Substitutions in a minibinder designed against ribosomal protein uL23

The target was uL23, a protein of the large ribosomal subunit, from Mycoplasmatota. All structures and outcomes here were computed by a structure prediction model, and real binding may differ.

Target sequence: MQITDVLIKPVLTEKSYGIMMSEPKKYTFLVNPKANKNYIKQAFKAIYGVTPTAVNTKIKKPARIRTGSQNPGYSRLEKIAIITVPYGVEVAITGEKPENNESTNSK

Starting binder, 73 residues: QYYMIRMIRRRVEEIERIARGQSPEAQEFARIARQLLEKVLREGGGSEEELYFHYGMIENIRRQAIEIVAADQ

Folding the sequences together gives this model.
Amino acid sequence: MQITDVLIKPVLTEKSYGIMMSEPKKYTFLVNPKANKNYIKQAFKAIYGVTPTAVNTKIKKPARIRTGSQNPGYSRLEKIAIITVPYGVEVAITGEKPENNESTNSK
Amino acid sequence: QYYMIRMIRRRVEEIERIARGQSPEAQEFARIARQLLEKVLREGGGSEEELYFHYGMIENIRRQAIEIVAADQ
Repeated sequence: MQITDVLIKPVLTEKSYGIMMSEPKKYTFLVNPKANKNYIKQAFKAIYGVTPTAVNTKIKKPARIRTGSQNPGYSRLEKIAIITVPYGVEVAITGEKPENNESTNSK
Repeated sequence: QYYMIRMIRRRVEEIERIARGQSPEAQEFARIARQLLEKVLREGGGSEEELYFHYGMIENIRRQAIEIVAADQ
């Protein structure tokens, strides 16, 4: 599993926004179920450049996929990670609209 | 959409240009960025929200690559 396969997408709910506004800030992601806490930490650092102080994971049971029989297709297991960053640190995880004039030269 | 994918590709190519001939750490950022682009293309681009998420990841990697290259100067 590549490090780029660890973070699947941000979880944007009223609860996740609430803890994202608190201090220290906490960011909630849907992550690859095969990734352990250390790998999630490494993936976050590799992409966002900030070492998390804590990673908390929860297994989210998927809704059963109904295909009209007693043996439906397998649904995937989902894992949720709540990533805590150092006090006073903030990262942009949701992405913003592309801007044409973003500078690469800021000395 | 094809516009967002094109923007993601352009940013990844920019990161690769920034890292070319630079430290192994800078080149690692380019490798990660390329892997993200390949994932986006493999998944057919996904939804607009997924494209924004991947674009945001690429932008963060670009900033890190620029910082590492500047620090090595």

The three-helix binder lay mainly along its third helix. There Phe53 rested against target Ile8, Lys9, Pro10 and Phe29, Met57 against target Ile47, and Tyr52 against target Glu96 and Lys97, while Asn60 and Gln64 hydrogen-bonded to the target's backbone. Gln35, Leu36 and Lys39 of the second helix gathered around target Thr4. Met4 and Met7 of the first joined Tyr55 of the third at target Pro98. Throughout, residues not marked as the target's belong to the binder.

1. Glu59 to Asp was predicted to be neutral. Neither acid made lasting contact from this third-helix position, and Tyr52 lost its contact with target Glu96 at no evident cost. The starting design remained the current lead.

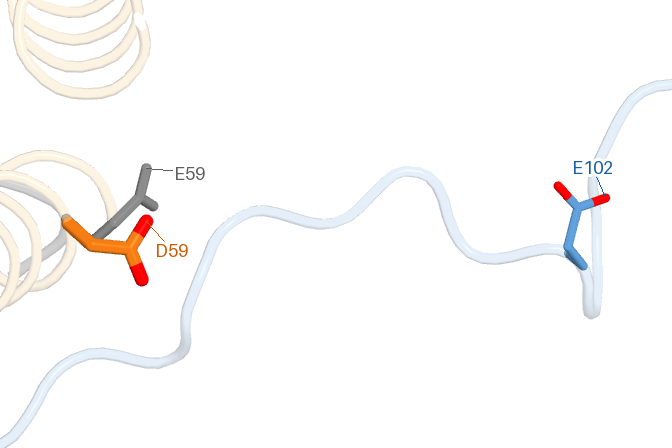
Binder Glu59 to Asp, with the old side chain in gray, the new one in orange and target Glu102 in blue. Here and below, any dashes link polar atoms that lie close in one sampled model; some don't hold up in repeat predictions, and the text doesn't count them.

2. Met4 to Leu, Met7 to Ile, Glu14 to Tyr and Asn60 to Leu made the modelled interaction far weaker, and the mutant could not be placed reliably. The methionines had covered target Pro98, while Asn60 had touched target Tyr48 and bonded to the backbone of target Ala92. Leucine's side chain cannot form that hydrogen bond, a plausible cost that could not be separated from the other changes.

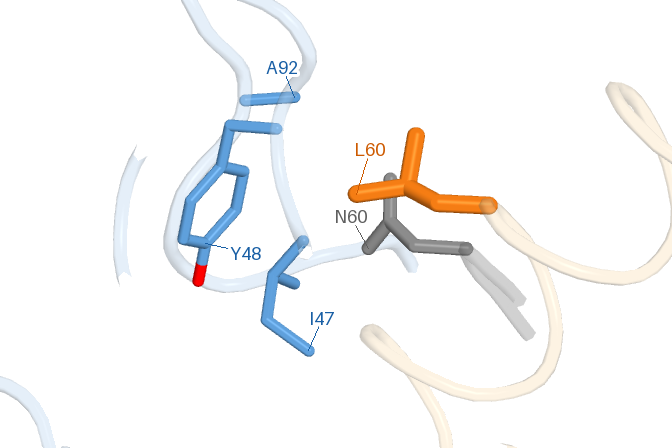
Binder Asn60 to Leu, with target Ile47, Tyr48 and Ala92.

3. Glu14 to Thr left predicted affinity about level and was not kept. This first-helix position had no stable partner with either residue. Met7 slipped from target Pro98, suggesting that this particular contact contributed little.

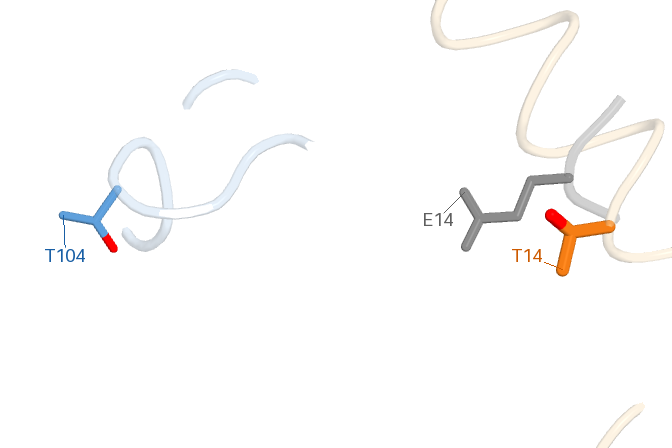
Binder Glu14 to Thr, with target Thr104.

4. The mutant combining Glu14 to Met, Ile32 to Val, Tyr52 to Leu and Gln64 to Tyr underperformed badly in silico, with no dependable binding mode. Ile32 had grazed target Thr4 and Ala46, Tyr52 had lain along target Glu96 and Lys97, and Gln64 had bonded to the backbone of target Ile47. Reduced packing or a bulky ring at position 64 might have been responsible.

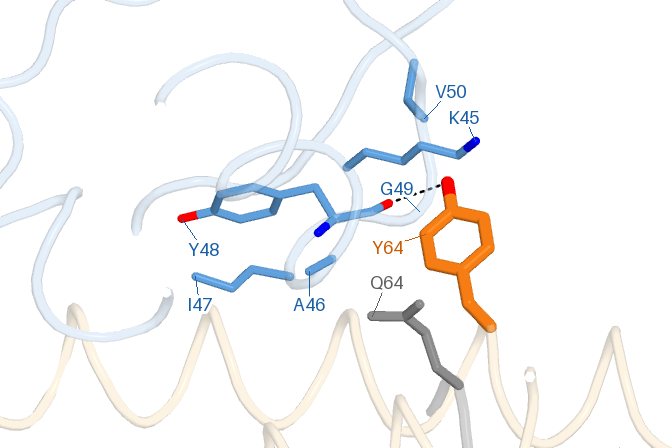
Binder Gln64 to Tyr, with target Lys45 through Val50.

5. Gln35 to Arg, Lys39 to Glu and Tyr52 to Trp were together predicted to be neutral. Arg35 added a hydrogen bond to target Gln2, and Trp52 lay against target Gly95 and Lys97, bonding backbone to backbone with the glycine. Glu39 still hydrogen-bonded to target Thr4 but brought negative charge close to target Asp5. Repulsion may have cancelled the gains, and the current lead was unchanged.

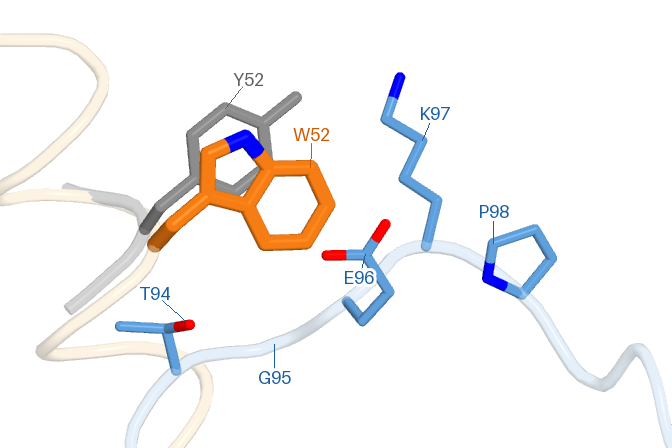
Binder Tyr52 to Trp, with target Thr94 through Pro98.

6. With Glu14 to Gln, Lys39 to Ala, Phe53 to Met and Gln64 to Glu, predicted affinity fell steeply and the binder's position became uncertain. Alanine could not reproduce the bond from Lys39 to the backbone of target Thr4. Methionine lacked the flat ring that had fitted against target Pro10 and Phe29. Either loss could have contributed, although neither was isolated.

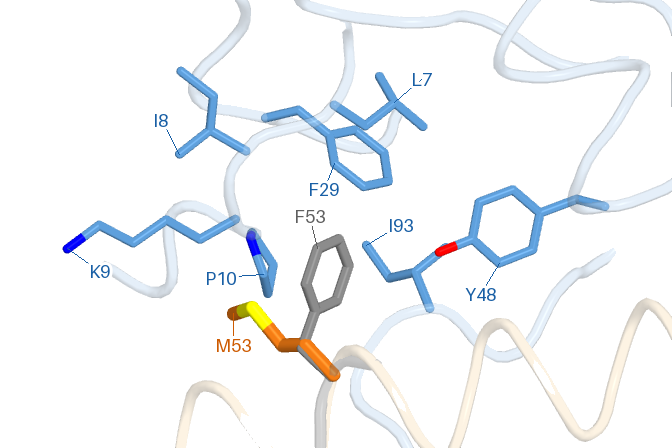
Binder Phe53 to Met, laid onto the earlier pose, with target Ile8, Lys9, Pro10 and Phe29.

7. Ile32 to Leu, Tyr52 to Arg and Gly56 to Asn made the modelled interaction stronger, and this mutant became the current lead. Whereas Gly56 had only brushed target Gly95, Asn56 bonded to the backbone of target Ala92 and rested on target Ile93. Leu32 settled against target Ala46, Ile61 reached target Ile47, and Gln35 gained a hydrogen bond to target Thr4. Together these gains apparently outweighed exchanging the tyrosine's packing for a positive charge near target Lys97.

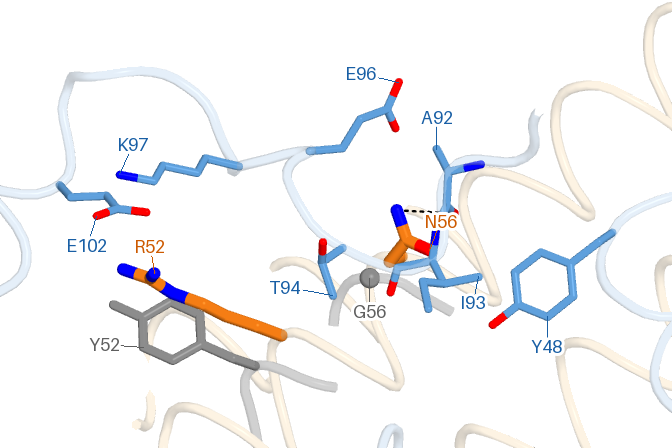
Binder Tyr52 to Arg and Gly56 to Asn, with target Ala92, Ile93, Glu96 and Lys97.

8. Gln1 to Phe, Ile61 to Lys and Gln64 to Arg were predicted to be strongly deleterious, and no convincing complex emerged. Ile61 had lain against target Ile47, while Gln64 had bonded to the backbone of target Ala46 and Ile47. Long cationic side chains probably suited this largely nonpolar patch poorly, though an effect of Phe1 could not be excluded.

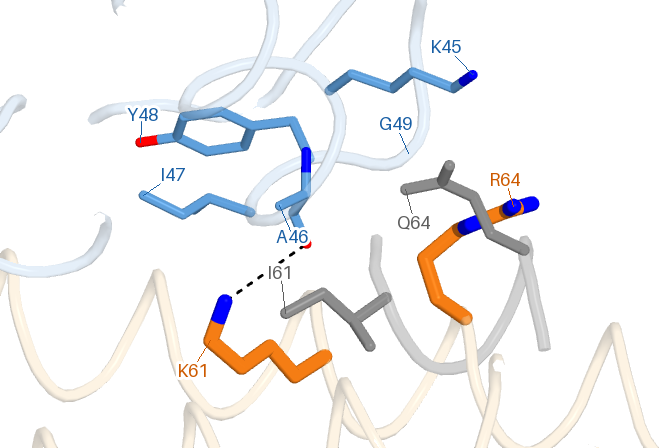
Binder Gln64 to Arg and Ile61 to Lys, with target Lys45 through Gly49.

9. The mutant carrying Tyr3 to His, Ile5 to Val and Glu43 to Ala outperformed the current lead in silico and replaced it. None of these positions consistently touched the target before or after. The salt bridge to target Asp5 passed from Arg42 to Lys39, but the contacts did not clearly explain the gain.

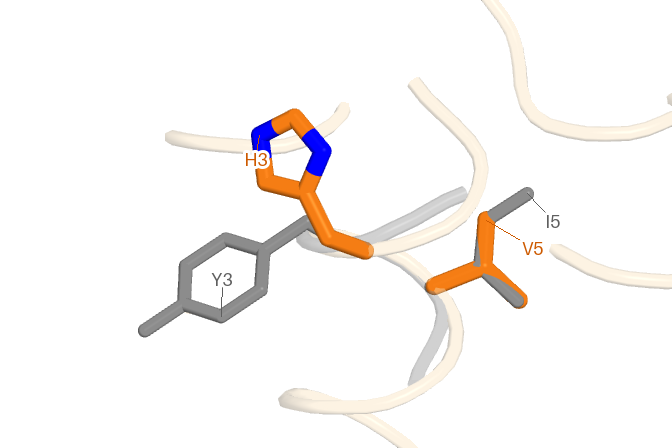
Binder Tyr3 to His and Ile5 to Val, with the old binder laid onto the new pose and no target residue close enough to draw.

10. After Leu32 to Ser, Gln35 to Asn and Phe53 to Ile, predicted affinity fell sharply. Phe53 had spanned target Leu7 through Pro10 and target Phe29; isoleucine kept only the proline from that group and moved toward target Leu12 and Thr94. The binder shifted, and Asn60 and Gln64 lost their bonds to the target's backbone. Hydrogen bonds from Ser32 and Asn35 to target Thr4, and a new salt bridge from Glu50 to target Lys9, evidently did not compensate.

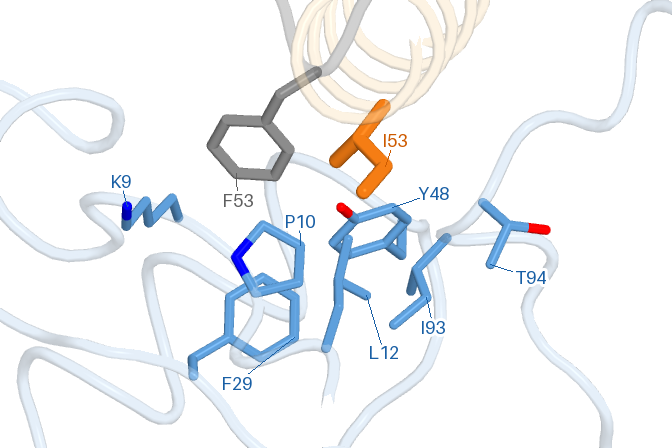
Binder Phe53 to Ile, with target Pro10, Leu12, Phe29 and Thr94.

11. Gln35 to Glu, Phe53 to Val and Asn60 to Trp greatly weakened the modelled interaction, leaving its geometry unresolved. Valine was probably too short to fill the site beside target Pro10 and Phe29, and tryptophan replaced the compact amide bonded to target Ala92. Glu35 also put an acid where glutamine had bonded to target Thr4. Their separate costs remained unknown.

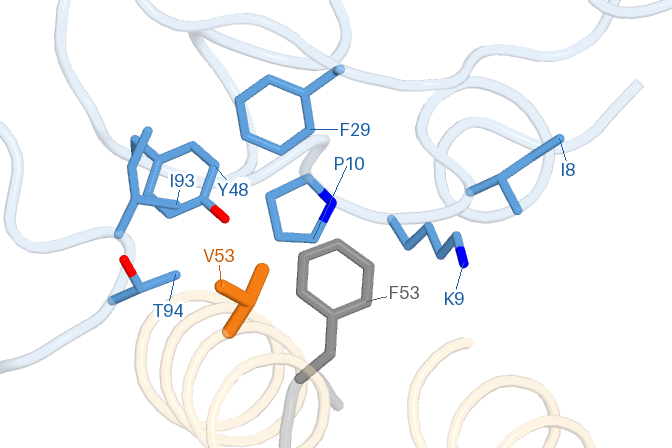
Binder Phe53 to Val, with target Ile8, Lys9, Pro10 and Phe29.

12. Gln1 to Ser was predicted to be beneficial and was carried forward. Neither residue engaged the target steadily from the binder's amino terminus, so the contacts offered no explanation.

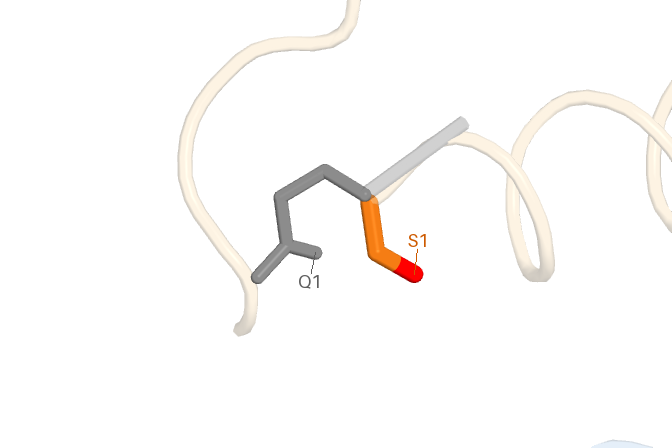
Binder Gln1 to Ser, with no target residue near enough to draw.

13. Met4 to Val, Lys39 to Arg and Met57 to Phe gave a mutant that underperformed by a wide margin in silico and had no reliable placement. The original residues had met target Pro98, Asp5 and Ile47, respectively. Although charge and hydrophobic character were preserved, shape was not: valine is shorter, arginine has a broader tip and phenylalanine is more rigid. Any of these differences might have spoiled the fit.

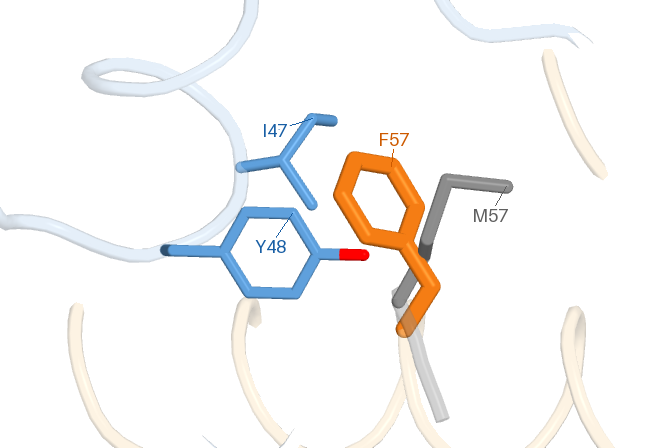
Binder Met57 to Phe, laid onto the earlier pose, with target Ile47 and Tyr48.

14. Arg11 to Tyr, Phe29 to Tyr and Phe53 to Tyr caused a large fall in predicted affinity. Position 11 lost its salt bridge to target Glu99, while position 29 still only skimmed target Ala46. Tyr53 retained target Ile8, Lys9 and Pro10 but lost target Leu7 and Phe29. Its hydroxyl may have been unwelcome in this nonpolar site, although the missing salt bridge could also have mattered.

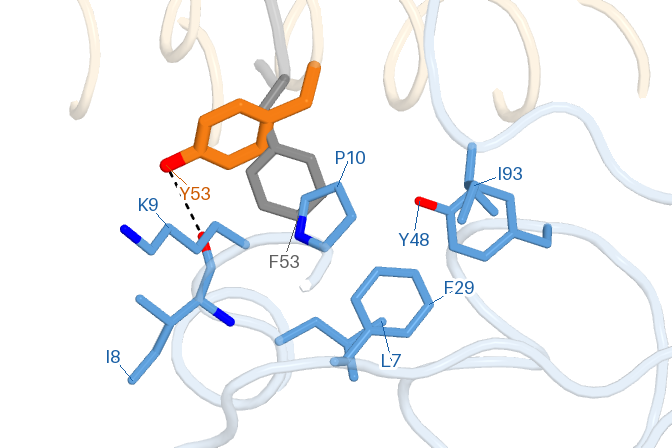
Binder Phe53 to Tyr, with target Leu7 through Pro10 and target Phe29.

15. Phe29 to Ile, Tyr55 to His and Asn56 to Leu were predicted to be highly deleterious. His55 did not maintain the tyrosine's contact with target Pro98. Leu56 lay against target Thr94 and Gly95, giving up target Ile93 and the backbone bond to target Ala92. Ile29 lost only a marginal contact, so positions 55 and 56 seemed the likelier causes. Added packing of Leu32 against target Ala46 and Ile47 did not rescue the mutant.

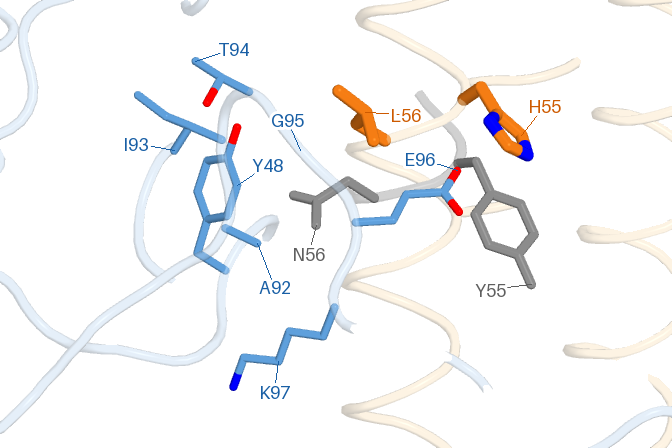
Binder Asn56 to Leu and Tyr55 to His, with target Ala92 through Lys97.

16. With Phe29 to His, Glu59 to Ser, Gln64 to Gly and Asp72 to Asn, predicted affinity rose, and all four entered the current lead. None of the new residues made a persistent contact, leaving the gain unexplained. Glycine even removed the bonds from Gln64 to the backbone of target Ala46 and Ile47, which were therefore dispensable in this setting.

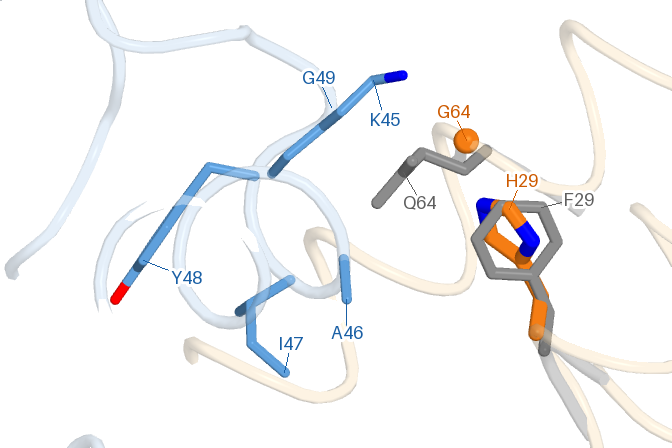
Binder Gln64 to Gly and Phe29 to His, with target Lys45 through Gly49.

17. Leu36 to Phe, Lys39 to Tyr, Tyr55 to His and Asn56 to Gln left the modelled interaction much weaker, with no well-defined arrangement. Tyrosine could not preserve the salt bridge to target Asp5, and glutamine's extra methylene may have misplaced the amide that had bonded to target Ala92. Side chains facing target Thr4 and Pro98 changed too, so no single cause could be assigned.

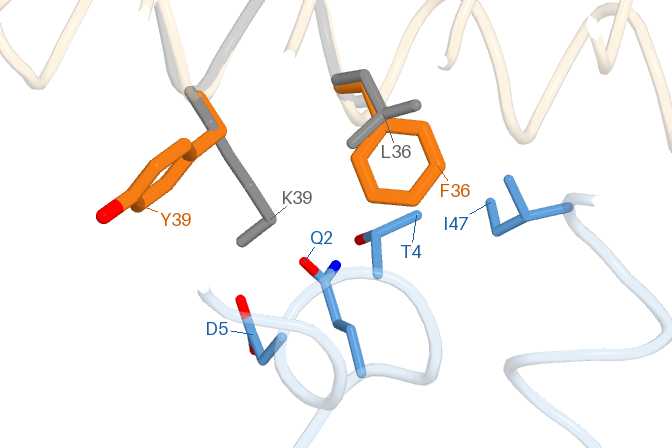
Binder Lys39 to Tyr and Leu36 to Phe, laid onto the earlier pose, with target Gln2, Thr4, Asp5 and Ile47.

18. Leu32 to Phe, on its own, was predicted to be strongly deleterious. Leucine had rested on target Thr4, and the ring additionally reached target Ile3, Ala46 and Ile47. However, Gln35 lost its hydrogen bond to target Thr4, and Lys39 traded packing against target Asp5 for a bond to the backbone of target Thr4. The extra bulk seemed to disturb its neighbours, so touching more of the target brought no advantage.

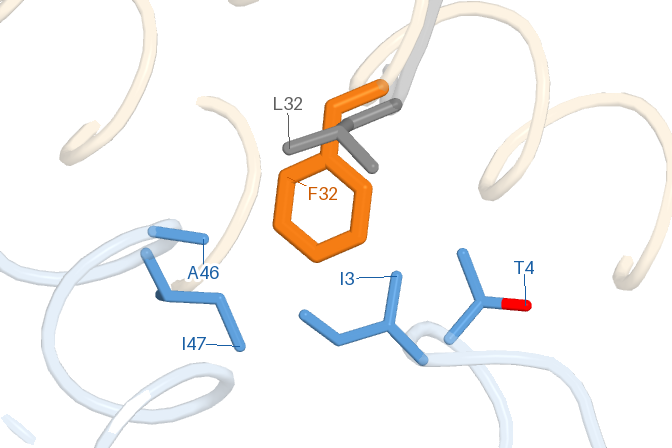
Binder Leu32 to Phe, with target Ile3, Thr4, Ala46 and Ile47.

The best design was mutant 16, which also carried the substitutions of mutants 7, 9 and 12. It far outperformed the starting design in silico, and its interface was predicted with confidence.

Final sequence: SYHMVRMIRRRVEEIERIARGQSPEAQEHARLARQLLEKVLRAGGGSEEELRFHYNMISNIRRGAIEIVAANQ

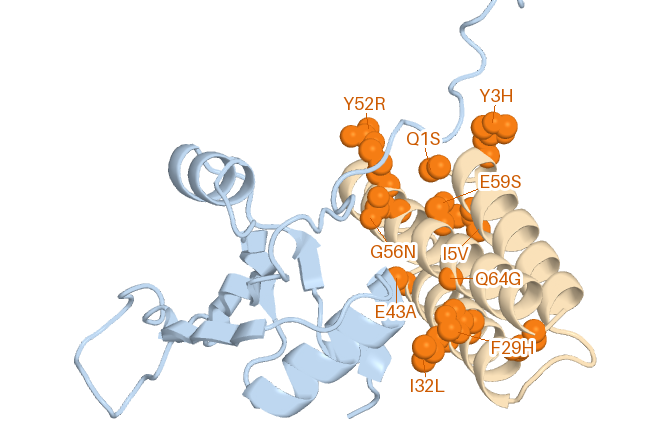
The whole final complex, with the target in pale blue, the binder in pale orange and side chains that differ from the start as orange spheres.

The predictions favored a third helix combining nonpolar packing with short amides. Phe53 fitted against target Leu7 through Pro10 and target Phe29, while Met57 and Ile61 covered target Ile47. Asn56 and Asn60 hydrogen-bonded to the backbone of target Ala92. On one flank, Leu32, Gln35 and Leu36 surrounded target Thr4, and Lys39 supplied a positive partner for target Asp5. On the other, Met4, Met7 and Tyr55 enclosed target Pro98, and His3 bonded to target Glu99 in the final model.

The clearest thing to avoid was an aromatic ring at position 32. Predicted affinity also fell in every mutant that replaced Phe53, Tyr55, Asn56, Met57, Asn60 or Ile61, even conservatively, although those substitutions always came with others. Positions 14, 52 and 59 allowed some variation, and position 64 accepted glycine, whereas mutants with Tyr, Glu or Arg there fared poorly. Above all, the predictions favored a phenyl ring at 53, asparagines at 56 and 60, and moderately sized nonpolar side chains around target Thr4 and Ile47.